Substitutions in a minibinder against a sterol-binding protein

The target is a sterol-binding protein from the Terrabacteria group, or possibly one domain of it.

Target sequence: MSDQKSILSCMGCLCLANATTERMVNMEGSLKYLSPEWRNEVHERLSTQLDPEKMNYATTSLVSVYSNCPDGKDRYFLVNCANGVLGDVIVGEGEPPEAEFSIAGDYDVFAKMSRGELGAQAALMSGKLKIKGNMVKALKLSSVADRFNRIIATVPTEF

Starting binder sequence: NNEDEKDDEGFSYEEQLLVYVIIGRSTKNIMERFGVSESRVRRLKRKKREKGLYKIYQELLENADKYSDEEFKEKLLKIARKLLQ

All structures and outcomes here are computed rather than measured, and real binding may differ.

Problem: Could you tell me whether Ile23Leu, Leu61Lys and Phe72Trp together are likely to hurt the binder's interaction with the target?

Solution: No, predicted binding stays about the same. The starting design, our reference, cannot be placed reliably on the target, so there are no old contacts to compare. In the candidate, Leu23 rests against target Cys10 and Leu139, Trp72 lies against target Leu139 and Lys140, and Lys61 grazes target Ser142 and Ser143. These contacts bring no clear advantage, and the reference stays.

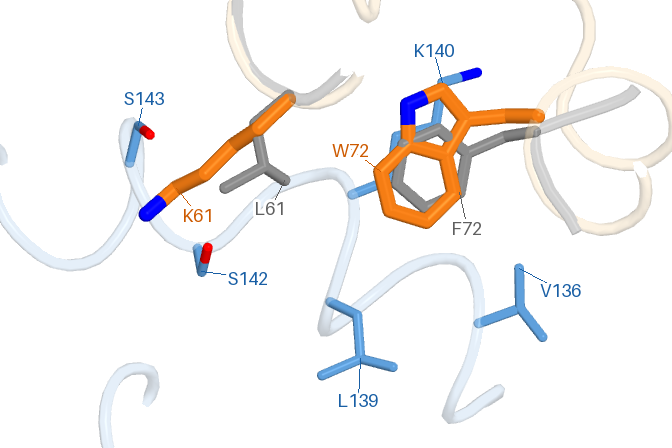
Phe72Trp and Leu61Lys near target Val136, Leu139, Lys140, Ser142 and Ser143, with the old binder laid onto the new pose; in close-ups, old side chains are gray, new ones orange and target residues blue. These views use one predicted model apiece and draw its polar contacts as dashes; some don't hold up in repeat predictions, and the text doesn't count them.

Problem: Should I worry that Phe72Tyr might wreck binding?

Solution: Yes, binding is predicted to worsen. The substitution adds a hydroxyl to an aromatic ring in a binder helix. Neither design settles into a dependable pose, so contacts cannot explain the loss. Phe72 stays.

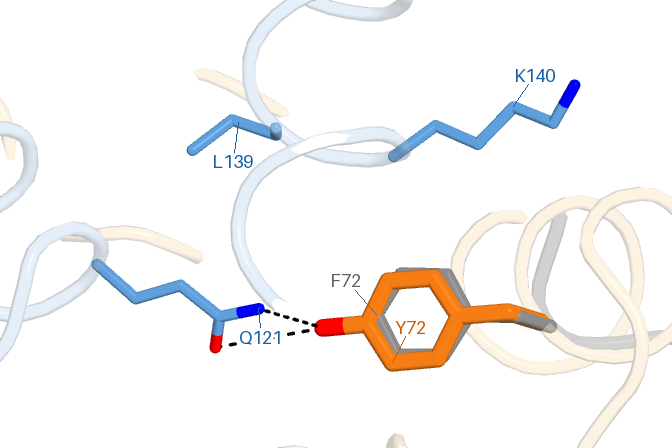
Phe72Tyr with target Gln121, Leu139 and Lys140, the old binder laid onto the new pose.

Problem: Is binding enhanced by Arg25Tyr, Lys28Arg and Asp65Gln together?

Solution: Yes, it is predicted to be enhanced. The binder now has a defined position, with Tyr25 reaching from a loop to target Leu124 and Met125. An aromatic ring plausibly suits these greasy side chains better than a charged arginine does. Helical Gln65 meets target Asn56, while Arg28 makes no lasting contact. The credit cannot be divided, and all three substitutions enter the new reference.

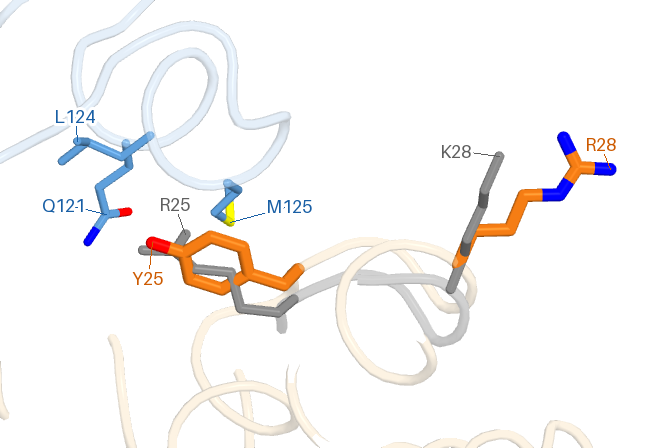
Arg25Tyr and Lys28Arg, with target Gln121, Leu124 and Met125.

Problem: What happens to binding if we go with Tyr67Trp?

Solution: Predicted binding is roughly unchanged. Both residues at this binder loop position hydrogen-bond to target Lys140 through their backbone, which probably explains why a larger ring matters so little. The reference keeps Tyr67.

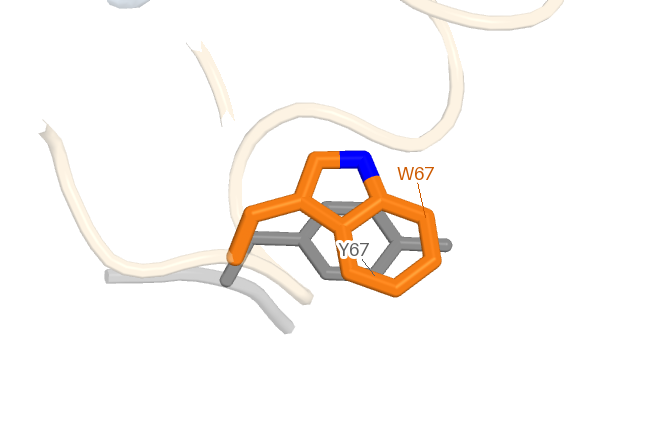
Tyr67Trp, with no target residue close enough to be drawn.

Problem: Could you tell me whether Ala64Ser is likely to hurt the interaction?

Solution: No, it is predicted to help. Alanine and serine both sit against target Lys140 from a binder helix, so the contacts do not explain the gain. A small hydroxyl may be a comfortable neighbor for the charged lysine, although no new hydrogen bond appears. This candidate becomes the reference.

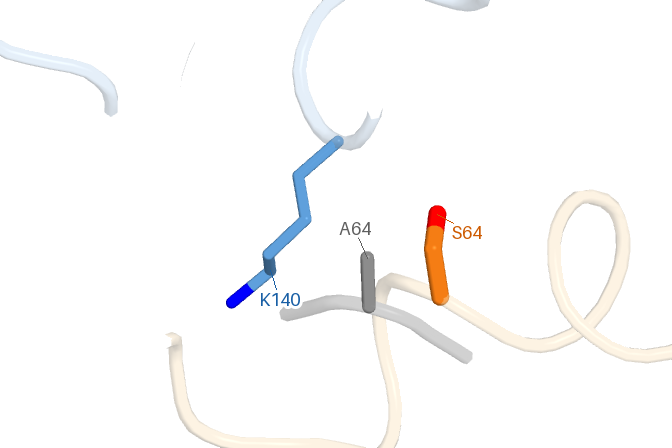
Ala64Ser beside target Lys140.

Problem: I'm worried that Glu9Gln with Ser64Thr might wreck binding. Should I be?

Solution: Yes, binding is expected to weaken. In the reference, the binder's loop residue Glu9 touches target Asn134 and Met135 and hydrogen-bonds to the Met135 backbone. Gln9 touches target Asn134 and Val136 and lacks that bond. Thr64 still meets target Lys140, but carries an extra methyl group. Either substitution could be responsible, and neither is kept.

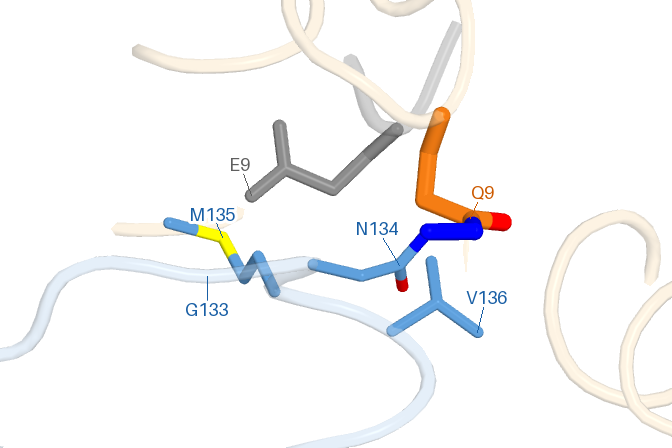
Glu9Gln near target Gly133, Asn134, Met135 and Val136.

Problem: Is binding enhanced by the Glu9Ser and Gly24Val candidate?

Solution: No, predicted binding is diminished. The shorter Ser9 still reaches target Met135, but loses the hydrogen bond and the contact with target Asn134. In another binder loop, Gly24 brushes target Met125, whereas Val24 brushes target Gln121. The whole pose shifts, and binder Tyr25 leaves target Leu124. The loop may need glycine's flexibility, but the two effects cannot be separated. The reference stands.

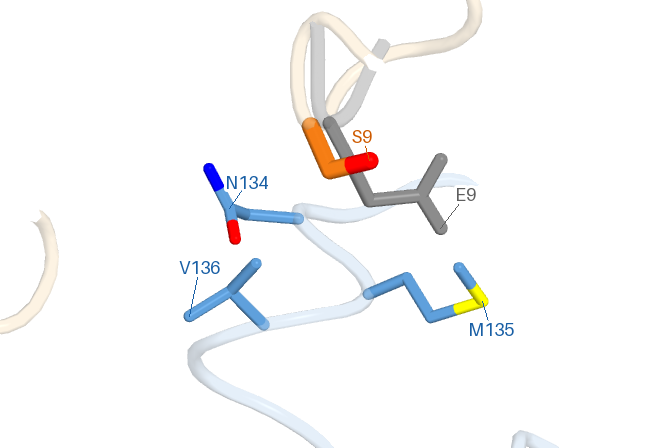
Glu9Ser with target Asn134, Met135 and Val136, the old binder laid onto the new pose.

Problem: What happens if we go with Glu9Leu and Phe72Tyr?

Solution: Predicted binding gets much weaker, and the binder no longer has a reliable placement. A leucine side chain cannot make Glu9's hydrogen bond to the backbone of target Met135. Binder Phe72 lies against target Val136, Leu139 and Lys140 in the reference, a largely nonpolar setting where a hydroxyl may be costly to bury. That fits the earlier result for Phe72Tyr alone, though both substitutions may contribute here. Neither is kept.

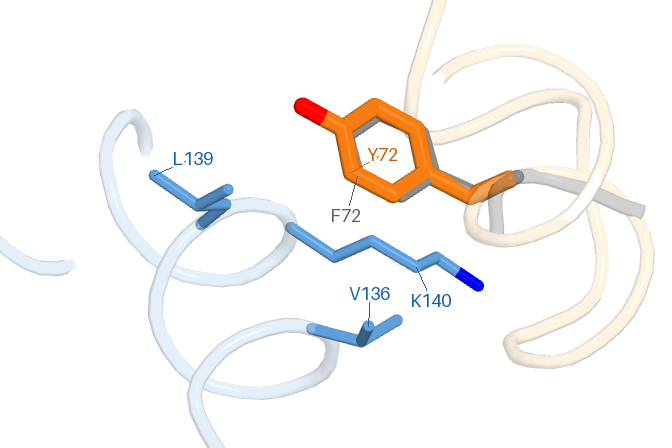
Phe72Tyr with target Val136, Leu139 and Lys140, the candidate laid onto the earlier design's pose.

Problem: Could you tell me whether Ser64Val is likely to hurt the interaction?

Solution: Yes, the prediction is that it hurts. Val64 meets target Lys140 as serine does, and binder Asp69 gains contact with that lysine, but binder Tyr25 loses target Leu124. Valine, like the threonine tried earlier, branches close to the backbone, which can be awkward in a helix. With serine also beating alanine, this position appears to favor a small, unbranched, polar side chain. Ser64 stays.

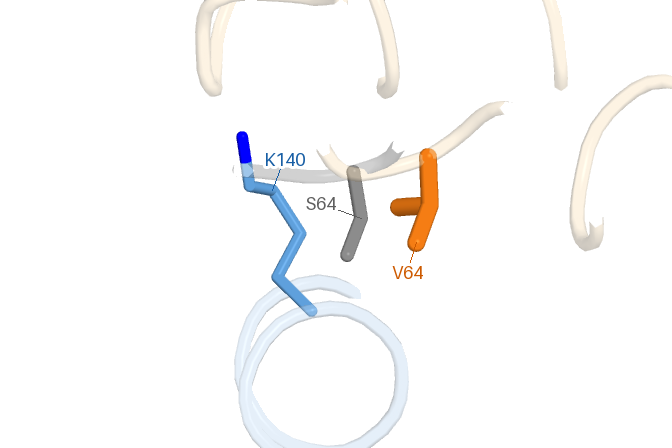
Ser64Val beside target Lys140.

Problem: Should I worry that Tyr57Arg might wreck binding?

Solution: Yes, binding is predicted to worsen. Tyr57, in a binder helix, only skims target Gln121 and Leu139. Arg57 makes fuller contact with target Met125, but binder Tyr25 loses target Leu124 and binder Lys73 loses target Val136. The long, charged side chain may unsettle the fit across this hydrophobic surface. The reference keeps Tyr57.

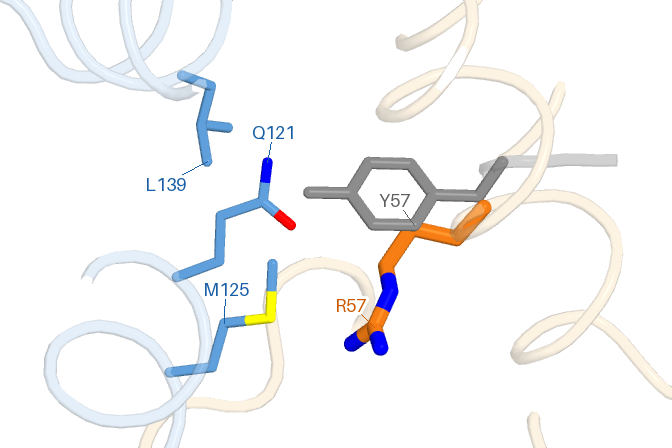
Tyr57Arg near target Gln121, Met125 and Leu139.

Problem: Is binding enhanced by Gln65Asp together with Tyr67Ile?

Solution: No, it is expected to diminish. Binder Gln65 rests against target Asn56, which the shorter, charged Asp65 hardly reaches. Ile67 preserves the backbone hydrogen bond to target Lys140. The visible loss thus points to position 65, although a cost from removing the ring at 67 cannot be excluded. The reference is unchanged.

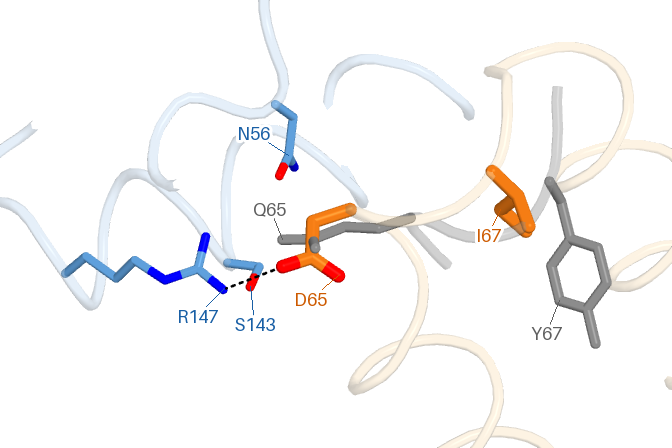
Gln65Asp and Tyr67Ile, with target Asn56, Ser143 and Arg147.

Problem: What happens if we go with Tyr25Leu, Ser68Gly and Leu76Ile?

Solution: Predicted binding becomes far weaker, with no dependable pose left. In the reference, Tyr25 covers target Leu124 and Met125, while Ser68 only brushes target Lys140 and Leu76 only brushes target Leu139. Losing the broad ring is a plausible cause. Glycine could also loosen its loop, and isoleucine could disturb its helix, so the blame remains shared. None is carried forward.

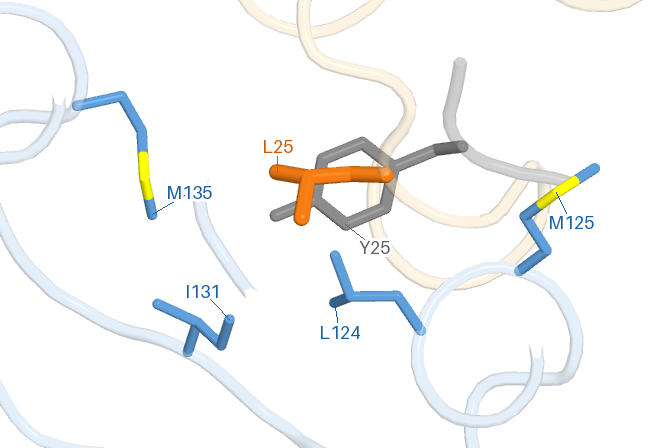
Tyr25Leu near target Leu124, Met125, Ile131 and Met135.

Problem: Could you tell me whether Asn29Leu is likely to hurt the interaction?

Solution: No, it should help, according to the prediction. Asn29, in a binder helix, just grazes target Gly127. Leu29 extends that light touch along target Leu124, Met125, Ser126 and Gly127. A nonpolar side chain probably suits the edge of the hydrophobic patch that binder Tyr25 occupies. This candidate becomes the reference.

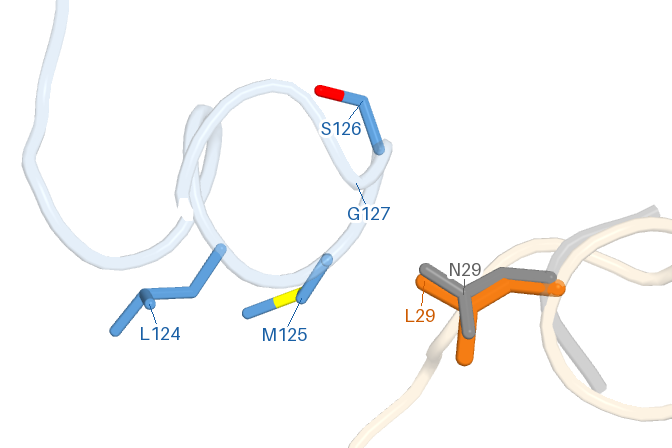
Asn29Leu alongside target Leu124, Met125, Ser126 and Gly127.

Problem: I'm worried that Glu9His might wreck binding. Should I be?

Solution: No, it seems to leave predicted binding alone. In the present reference, Glu9 lies against target Asn134 and Val136. His9 instead touches target Met135 and hydrogen-bonds to the backbone of target Gly133, apparently an even trade. Glutamate is therefore replaceable here, which cautions against blaming earlier losses on position 9 alone. The reference keeps Glu9.

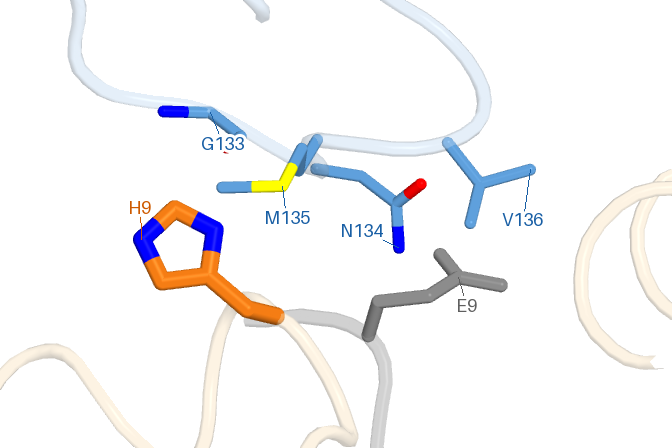
Glu9His near target Gly133, Asn134, Met135 and Val136.

Problem: Is binding enhanced by the Leu29Val and Asn63Glu candidate?

Solution: Yes, predicted binding is greatly enhanced. Leu29's glancing contacts along target Leu124 to Gly127 give way to Val29 sitting firmly against target Ser126, perhaps because a compact side chain lets the surfaces approach more closely. Position 63, in a binder helix, has no consistent target contact as asparagine or glutamate, though glutamate may steady the helix. Neither substitution is tested alone, and the contacts do not fully explain so large a gain. Both enter the new reference.

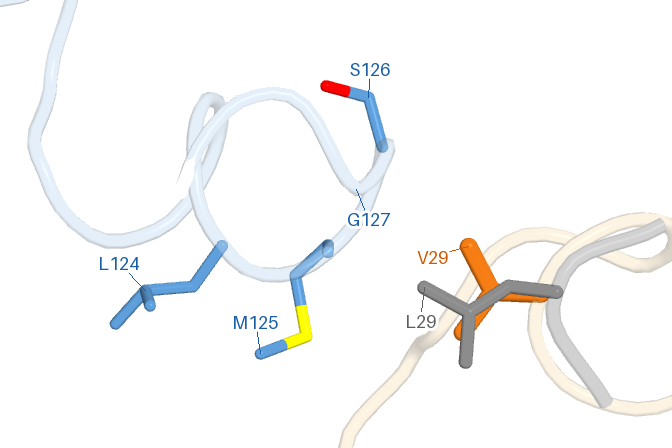
Leu29Val alongside target Leu124, Met125, Ser126 and Gly127.

Problem: What happens if we go with Phe11Lys and Ile23Ser?

Solution: Binding is predicted to weaken sharply. Phe11, in a binder loop, rests on target Val136, whereas Lys11 finds no steady partner. Helical Ile23 spans target Met125 and Leu139, while Ser23 retains only Leu139. Binder Gln65 also loses its hydrogen bond to the backbone of target Lys140. New contacts from binder Tyr25 to target Met135 and binder Leu76 to target Val136 do not compensate. Replacing hydrophobic side chains with polar ones likely leaves the target's greasy surface poorly covered, though each substitution's share is unknown. The reference stands.

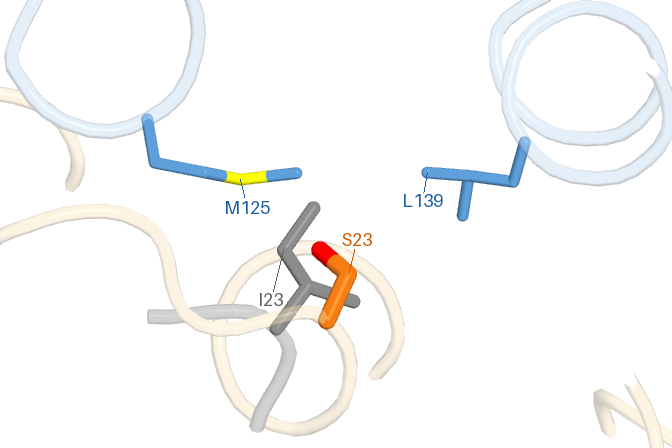
Ile23Ser near target Met125 and Leu139.

The best design overall is the Leu29Val and Asn63Glu candidate. It differs from the start by Arg25Tyr, Lys28Arg, Asn29Val, Asn63Glu, Ala64Ser and Asp65Gln, and is predicted to bind far better, with a confidently modelled interface.

Final binder sequence: NNEDEKDDEGFSYEEQLLVYVIIGYSTRVIMERFGVSESRVRRLKRKKREKGLYKIYQELLEESQKYSDEEFKEKLLKIARKLLQ

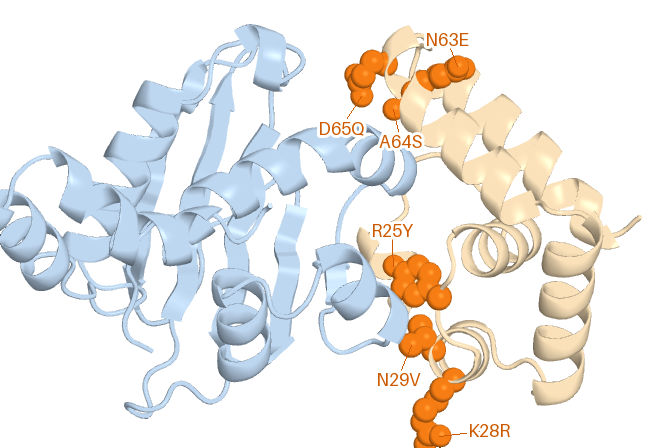
The final complex, with the target pale blue, the binder pale orange and side chains that differ from the start as orange spheres.

The predictions favor a binder that covers the target's helical hydrophobic patch with aromatic and aliphatic side chains. Binder Tyr25 lies on target Leu124 and Met125, Ile23 on Met125 and Leu139, Tyr20 on Met135, Phe11 on Val136, Leu61 on Leu139, and Phe72 on Val136, Leu139 and Lys140. At the edge, a compact nonpolar residue such as binder Val29 suits target Ser126.

Polar contacts surround this patch. Target Lys140 has small binder Ser64 beside it, forms a salt bridge with binder Asp69 and hydrogen-bonds to the backbone of binder Tyr67. Binder Gln65 is long enough to meet target Asn56 and hydrogen-bond to the Lys140 backbone. Binder Ser26 pairs backbone to backbone with target Met125, and binder Glu9 hydrogen-bonds to target Asn134. Histidine at binder position 9 and tryptophan at 67 are tolerated.

On the binder, the predictions argue against tyrosine at 72, valine at 64 and arginine at 57, each unfavorable on its own. Less certainly, since these come only in combinations, they discourage polar residues at 11 and 23, valine at 24, threonine at 64, aspartate at 65 and loss of the aromatic ring at 25.